# Minibinder mutations against a Streptomyces peptidase M23 domain protein

A tryptophan in a proline-rich loop stood out at an otherwise leucine-heavy site on the target, a peptidase M23 domain-containing protein from Streptomyces. All structures and binding effects described here came from computational prediction, not measurement.

Target sequence: MTTLLLSLLLALAPSAVPGVRPLPAPLSVARWWDPPPTPYAAGHRGVDLSAPVGAQIRAVASGRVHHAGPVAGRGVLSLALPNGLRTTYEPVRPLVAEGEQVRAGQVVAVLTEGSHCPAPCLHWGLLAGETYLNPLALLPRPTPRLLPDGPPAESGPAGG

Starting binder, 64 residues: MLEFKTKKEFEKALDEFIEIAAERGISSQRNKDILVLFDKDGLFGIVKLTEKKDKYRIEPLNHQ

In silico complex, binder last:
Amino acid sequence: MTTLLLSLLLALAPSAVPGVRPLPAPLSVARWWDPPPTPYAAGHRGVDLSAPVGAQIRAVASGRVHHAGPVAGRGVLSLALPNGLRTTYEPVRPLVAEGEQVRAGQVVAVLTEGSHCPAPCLHWGLLAGETYLNPLALLPRPTPRLLPDGPPAESGPAGG
Amino acid sequence: MLEFKTKKEFEKALDEFIEIAAERGISSQRNKDILVLFDKDGLFGIVKLTEKKDKYRIEPLNHQ
Repeated sequence: MTTLLLSLLLALAPSAVPGVRPLPAPLSVARWWDPPPTPYAAGHRGVDLSAPVGAQIRAVASGRVHHAGPVAGRGVLSLALPNGLRTTYEPVRPLVAEGEQVRAGQVVAVLTEGSHCPAPCLHWGLLAGETYLNPLALLPRPTPRLLPDGPPAESGPAGG
Repeated sequence: MLEFKTKKEFEKALDEFIEIAAERGISSQRNKDILVLFDKDGLFGIVKLTEKKDKYRIEPLNHQ
């Protein structure tokens, strides 16, 4: 069993593609991913990244524009990525149209007003089907420097 | 592609796969029928999981 499982893992390696940050480094996380345990429970389906209004938003990966336009009065950009993944950006003004191909790192939107954060922020999401995943995991390893809104150094054993 | 006869065998194999990946610096996030793998550079790969009517499979997905 172990040999077959290792072979499966190694078969994936040639398809690995580095993700591109949607905003310039260092990323400032205003609110971390905290998926709700049920559809009606409180939680956070993506991450909120602090950025000024007008900030250029870059595609994390190559893909096709799945949706570009207002949803409930807020501009939303959604990209279909390979293998059924989708990534979303809001509140944004899309610079690309539905059905367009985009490349990793291409500027695809600008951040607009109307975020739910106290200061302007980009809500960035990752979906596999209907399930939300942590979009930060798409990015190359972050710098080892402390982030302003990162976890405190006192992190206890309550991780998890 | 790996195929299993029982849910118990499938779960044991999936747990071992995740552990093997983690030992090599490859983290994972599961979402129902998809396991997404990440390393220090970002997206490493995607694996499809099947659990339907006694069909249990772990299948790699490629970008090709």

In the starting model, the binder's helix lay against the target's N-terminal helix, around Leu5, Leu8 and Leu9, while its strands and loops reached target Leu85 and the stretch from Ala128 to Arg141. Each variant was made from, and compared with, the parent sequence, meaning the best binder design up to that point.

## 1. Positions 34 and 61

Ile34 to Val with Leu61 to Phe gave a better predicted binder. In the third strand, Val34 kept isoleucine's contact with target Ala128 and added Thr131 and Leu133. Loop residue Leu61 had only grazed target Asn83, whereas the broader phenylalanine rested on Gly84 and Ala128. Binder Gln29 also reached target Trp33, and binder Asp33 gained a hydrogen bond to target Thr131. Either mutation could have been responsible, and both were carried forward.

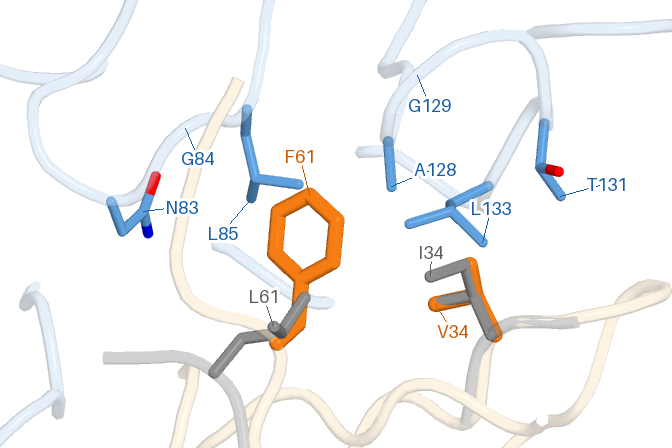
Ile34 to Val and Leu61 to Phe near target Gly84, Ala128, Thr131 and Leu133, with the old binder overlaid on the new pose (old side chains gray, new orange, target residues blue). Here and below, any dashes link polar atoms that lie close in one sampled model; the text goes by what most predictions agree on, which may be fewer bonds.

## 2. Position 29

With Gln29 to Glu, predicted affinity rose. Both side chains lay against target Trp33 from the binder's second strand. Glutamate keeps the shape of glutamine and adds a negative charge, but the contacts did not explain the gain. Glu29 joined the parent sequence.

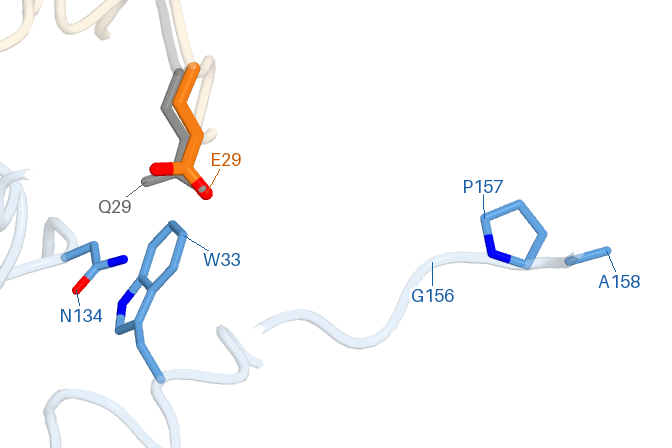
Gln29 to Glu beside target Trp33 and Asn134.

## 3. Positions 17 and 60

Phe17 to Tyr with Pro60 to Val was a much poorer predicted binder. In the parent sequence, helix residue Phe17 sat against target Leu5, Leu8 and Leu9, and strand residue Pro60 against Leu8 and Leu12. The variant could not be placed reliably. Burying a hydroxyl among leucines may have been costly, as may losing the proline.

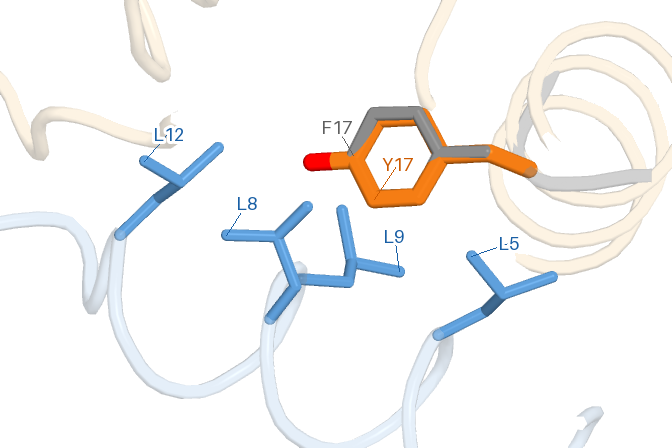
Phe17 to Tyr, overlaid on the earlier design's pose, with target Leu5, Leu8, Leu9 and Leu12.

## 4. Positions 38 and 45

Predicted affinity fell sharply with Phe38 to Gln and Gly45 to Asn, both in strands. Gln38 traded aromatic packing on target Ala137 for a hydrogen bond to its backbone, and Asn45 pressed on target Leu12, which glycine had scarcely reached. The binder shifted, losing Lys40's backbone bond to target Arg141, Leu43's contact with target Leu138 and Phe44's with target Leu9. The new polar groups apparently did not make up for this.

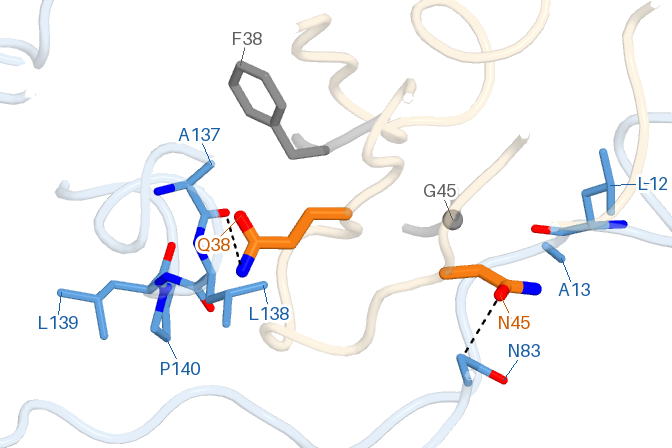
Phe38 to Gln and Gly45 to Asn near target Leu12, Ala137 and Leu138.

## 5. Position 44

Phe44 to Met lowered predicted affinity. From the fourth strand, the ring had covered target Leu9, Leu12 and Pro14, while methionine only brushed Leu12, Ala13 and Ala16. A slender, flexible chain probably filled this space less well, despite being hydrophobic.

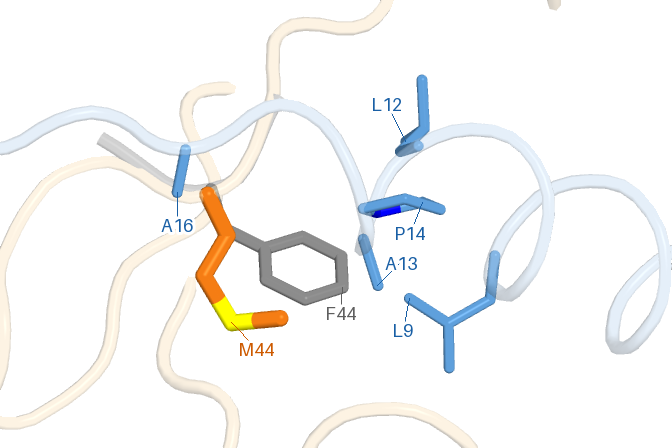
Phe44 to Met with target Leu9, Leu12, Ala13, Pro14 and Ala16.

## 6. Positions 20 and 43

Combining Ile20 to Phe with Leu43 to Phe made a poorer predicted binder. On the helix, Phe20 added target Leu6 and Leu9 to isoleucine's Thr2 and Leu5. Loop residue Phe43 kept target Leu138 and reached Leu85, but lacked leucine's backbone hydrogen bond to Ala137. Binder Leu2, Phe4 and Glu16 also lost contacts with the target's N-terminus, suggesting that extra bulk disturbed the fit.

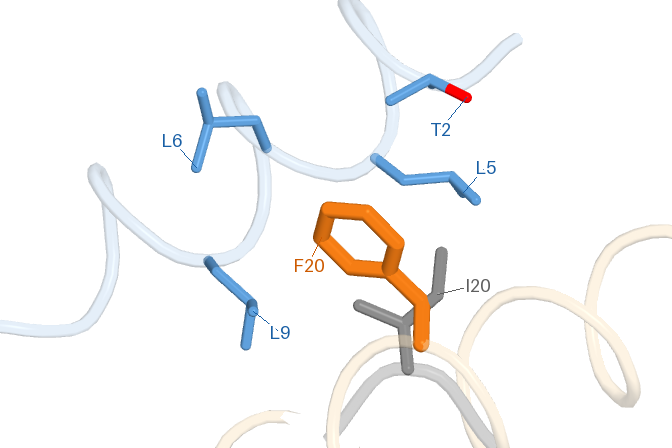
Ile20 to Phe against target Thr2, Leu5, Leu6 and Leu9.

## 7. Position 17

For Phe17 to Thr, predicted affinity was far lower. Threonine left target Leu8 and only skimmed Leu5 and Leu9. Binder Ile20 picked up target Leu9, but binder Ile26 and Phe44 lost it. The short, polar side chain likely left a gap against the leucines.

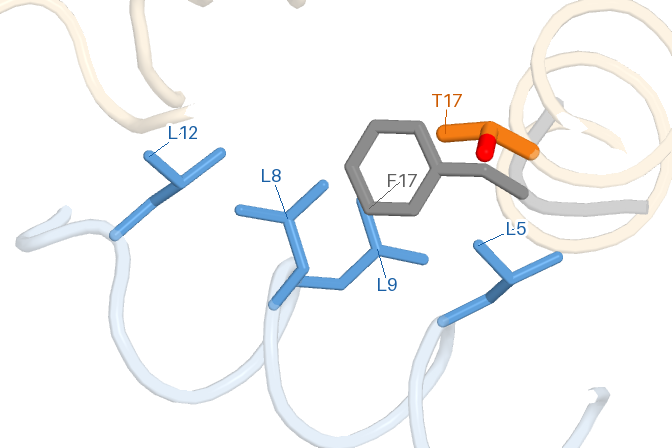
Phe17 to Thr facing target Leu5, Leu8, Leu9 and Leu12.

## 8. Positions 29 and 43

Glu29 to Arg together with Leu43 to Phe produced a steep fall in predicted affinity. Arg29 left target Trp33 and found no lasting partner. Phe43 touched target Asn83, Leu85 and Leu138 but again lacked the backbone bond to Ala137. Binder Asn31 lost its hydrogen bond to the backbone of target Tyr132, and binder Val34 came away from target Ala128 and Leu133. Charge reversal, added bulk or both may have loosened this region.

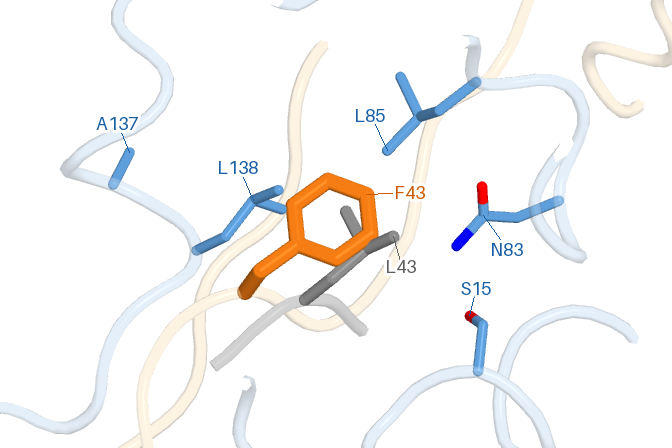
Leu43 to Phe among target Asn83, Leu85, Ala137 and Leu138.

## 9. Positions 17 and 43

The variant carrying Phe17 to Pro and Leu43 to Ile was a far poorer predicted binder. With no dependable pose, nothing could be said about what replaced Phe17's leucine contacts or Leu43's hold on target Ala137 and Leu138. Proline tends to break helices and isoleucine branches close to the backbone, so either could have upset the fit.

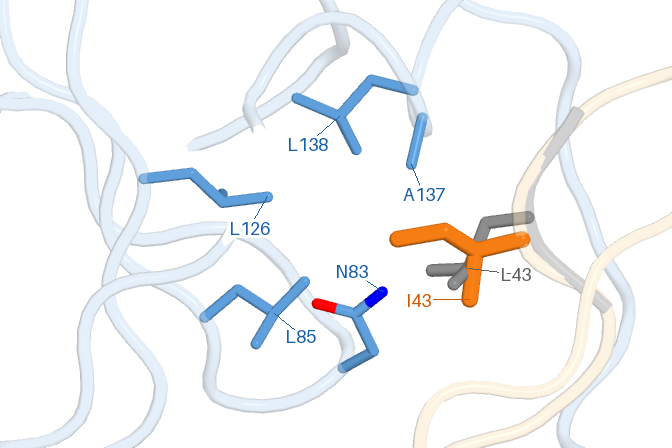
Leu43 to Ile near target Leu85, Ala137 and Leu138.

## 10. Positions 27 and 46

Ser27 to Glu with Ile46 to Val raised predicted affinity. Serine, in the second strand, had no consistent target contact, whereas the longer, acidic Glu27 formed a salt bridge with target Arg141. Val46, in the fourth strand, kept isoleucine's contact with target Leu85. Binder Phe61 now reached that leucine too, and binder Leu43 gained a backbone bond to target Val17. The salt bridge was a plausible contributor, though neither mutation was tried alone. Both entered the parent sequence.

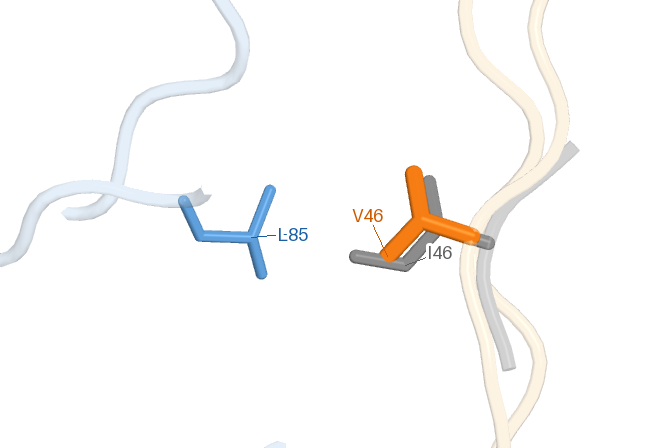
Ile46 to Val beside target Leu85.

## 11. Position 17

Predicted affinity was lower with Phe17 to Trp. The larger ring retained target Leu5, Leu8 and Leu9, added Leu12 and hydrogen-bonded to the Leu5 backbone. However, binder Ile20 lost target Thr2 and binder His63 lost target Gly84. Tryptophan may have been too bulky to fit without displacing other contacts.

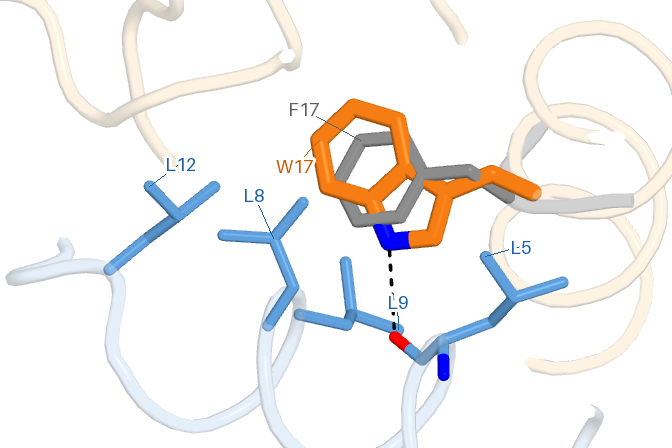
Phe17 to Trp against target Leu5, Leu8, Leu9 and Leu12.

## 12. Positions 31 and 63

Asn31 to Val with His63 to Asn left predicted affinity about the same. Strand residue Val31 kept target Trp33 and Thr131, giving up Pro35 and the Tyr132 backbone bond while gaining Leu133. Near the binder's C-terminus, Asn63 only grazed target Gly84, where histidine had rested. Nonpolar contact may have offset the lost bond. The parent sequence was retained.

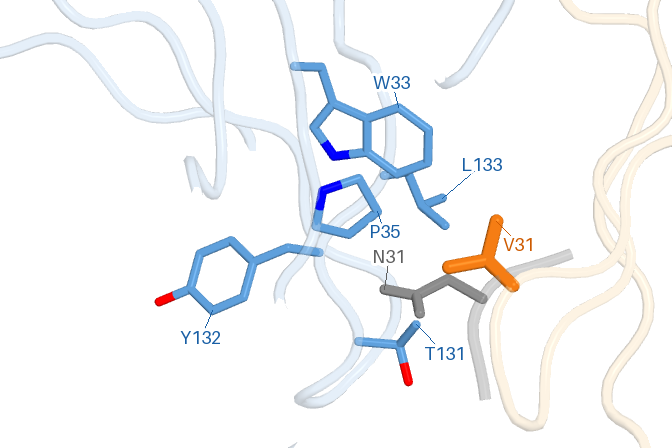
Asn31 to Val with target Trp33, Pro35, Thr131, Tyr132 and Leu133.

## 13. Positions 17 and 41

Phe17 to Leu paired with Asp41 to Asn yielded a poorer predicted binder. Leu17 held target Leu5 and Leu8 but no longer Leu9, and binder Leu43 lost its backbone bond to target Val17. Loop position 41 stayed at the fringe, near target Pro18 and Pro140, which made the smaller side chain at 17 the likelier cause.

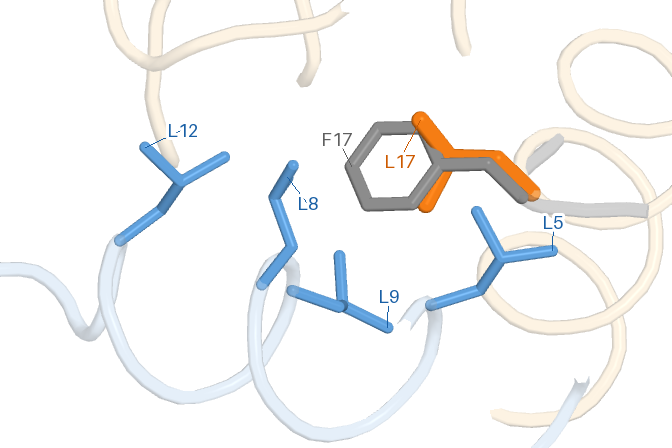
Phe17 to Leu beside target Leu5, Leu8, Leu9 and Leu12.

## 14. Position 27

After Glu27 to Arg, predicted affinity fell. The salt bridge gave way to a positive charge close to target Arg141, which would be expected to repel it. Binder Glu29 and Asn31 also left target Trp33, and binder Phe38 left target Ala137. This single mutation supported a preference for acid over base here.

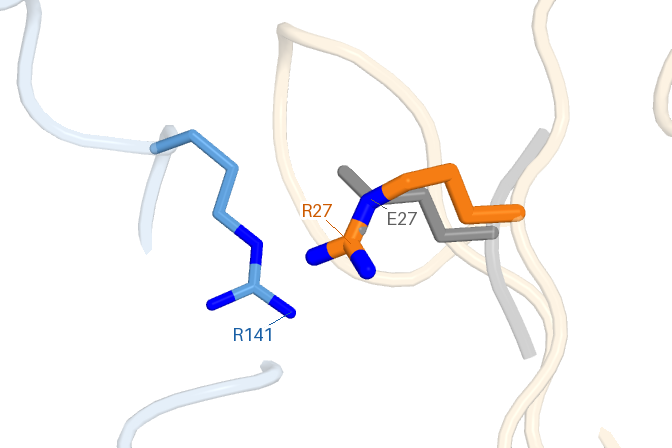
Glu27 to Arg next to target Arg141.

## 15. Positions 31 and 41

With Asn31 to Val and Asp41 to Asn, predicted affinity was essentially unchanged. Val31 again lay on target Trp33, Thr131 and Leu133 without the Tyr132 backbone bond, and Asn41 remained peripheral. Both mutations appeared to be tolerated, pointing further to Leu17 as the problem in variant 13. Neither was adopted.

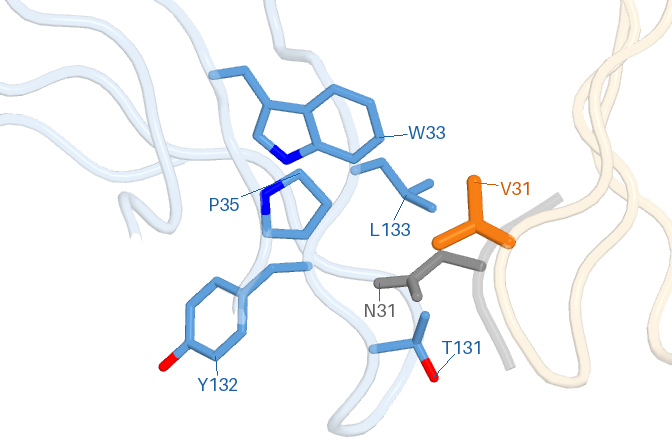
Asn31 to Val among target Trp33, Thr131, Tyr132 and Leu133.

## 16. Positions 20 and 33

Ile20 to Gln with Asp33 to Gln brought much lower predicted affinity. Ile20 had nestled against target Thr2, Leu5 and Leu6, and the binder's loop residue Asp33 had hydrogen-bonded to target Thr131. The variant's placement was too uncertain to interpret. A polar amide among leucines could have hurt, as could a lengthened hydrogen-bond partner.

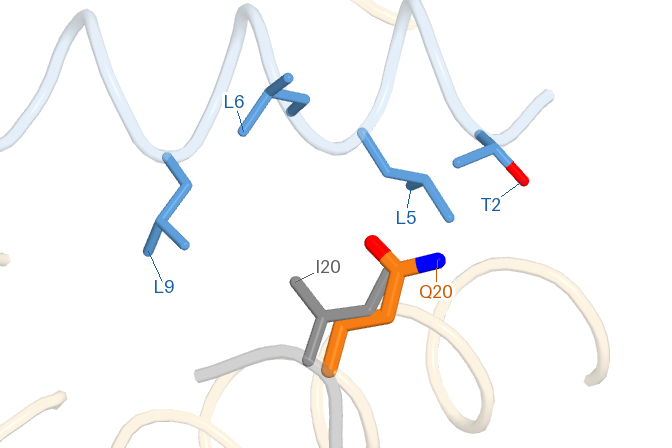
Ile20 to Gln near target Thr2, Leu5, Leu6 and Leu9.

## 17. Positions 17 and 43

Phe17 to Met and Leu43 to Arg together made a much poorer predicted binder. No trustworthy arrangement of the complex emerged. Methionine removed the ring facing the target's leucines, and arginine put a charge where leucine had met target Leu138. Their effects could not be separated.

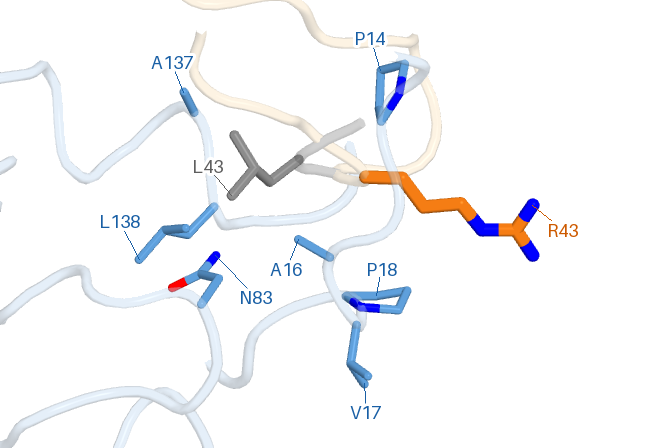
Leu43 to Arg near target Val17, Ala137 and Leu138.

## 18. Positions 29 and 43

Predicted affinity fell a long way with Glu29 to Tyr and Leu43 to Ala. Tyr29, although aromatic, left target Trp33 without settling elsewhere. Ala43 still touched target Leu138 and kept the backbone bond to Ala137, but not the one to Val17. Binder Asp33 also lost its bond to target Thr131. Both positions may have been sensitive to side-chain size.

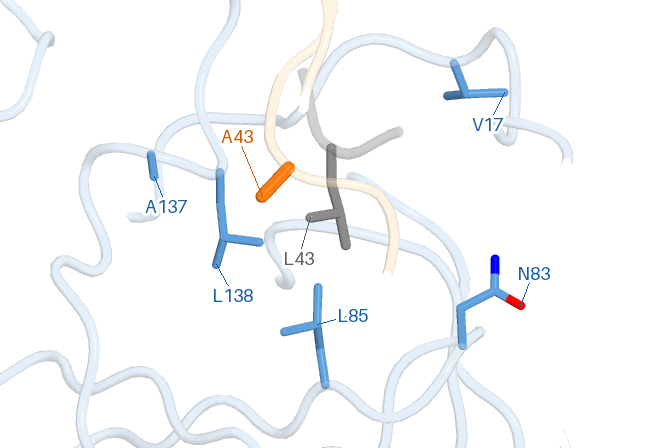
Leu43 to Ala with target Val17, Leu85, Ala137 and Leu138.

## 19. Positions 2 and 43

Leu2 to Val with Leu43 to Ser resulted in far lower predicted affinity. In the first strand, Val2 only brushed target Met1 and Leu4, where leucine had lain firmly on Leu4 and Leu5. Ser43 lost target Leu138 and the backbone bonds to Val17 and Ala137, merely skimming Ala16. Shortening both side chains probably stripped away useful hydrophobic contact.

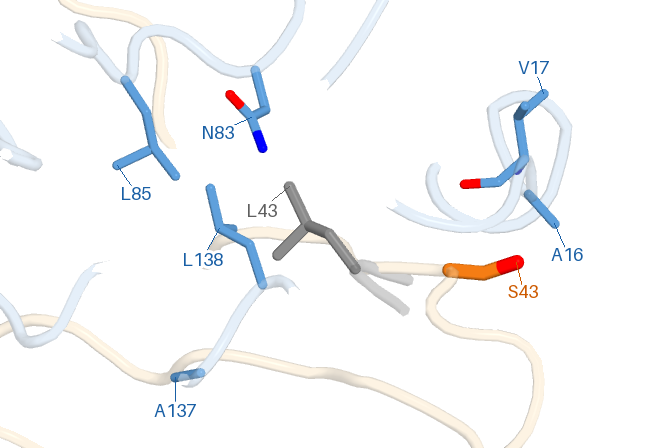
Leu43 to Ser near target Ala16, Val17, Ala137 and Leu138.

## What the predictions favored

Variant 10 was the best design overall and a far better predicted binder than the start, with a confidently modelled interface. It carried Ser27 to Glu, Gln29 to Glu, Ile34 to Val, Ile46 to Val and Leu61 to Phe.

Final sequence: MLEFKTKKEFEKALDEFIEIAAERGIESERNKDVLVLFDKDGLFGVVKLTEKKDKYRIEPFNHQ

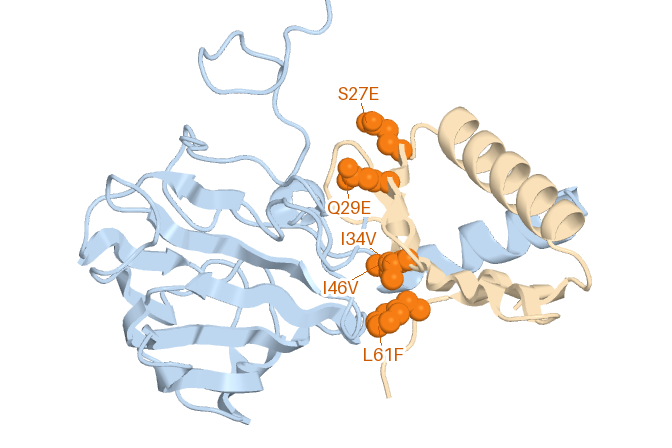
The final complex, with the target pale blue, the binder pale orange and side chains differing from the start as orange spheres.

The predictions favored closely fitted hydrophobic side chains against the target's N-terminal leucines, chiefly binder Phe17 and Phe44, supported by Leu2, Ile20 and Pro60. Every variant that replaced Phe17 had lower predicted affinity. The same held for binder Leu43, which joined packing on target Leu138 with backbone bonds to Val17 and Ala137, although it was never mutated alone.

Elsewhere, the predictions favored glutamate at binder position 27, opposite target Arg141, and at 29, beside target Trp33. Valines at 34 and 46 and phenylalanine at 61 suited the surface around target Leu85, Ala128 and Leu133, each having arrived as part of a pair. Binder positions 31, 41 and 63 tolerated the substitutions tried.

The predictions argued against a positive charge facing target Arg141, polar or undersized residues at the hydrophobic positions, and larger rings that added local contacts while the surrounding fit loosened.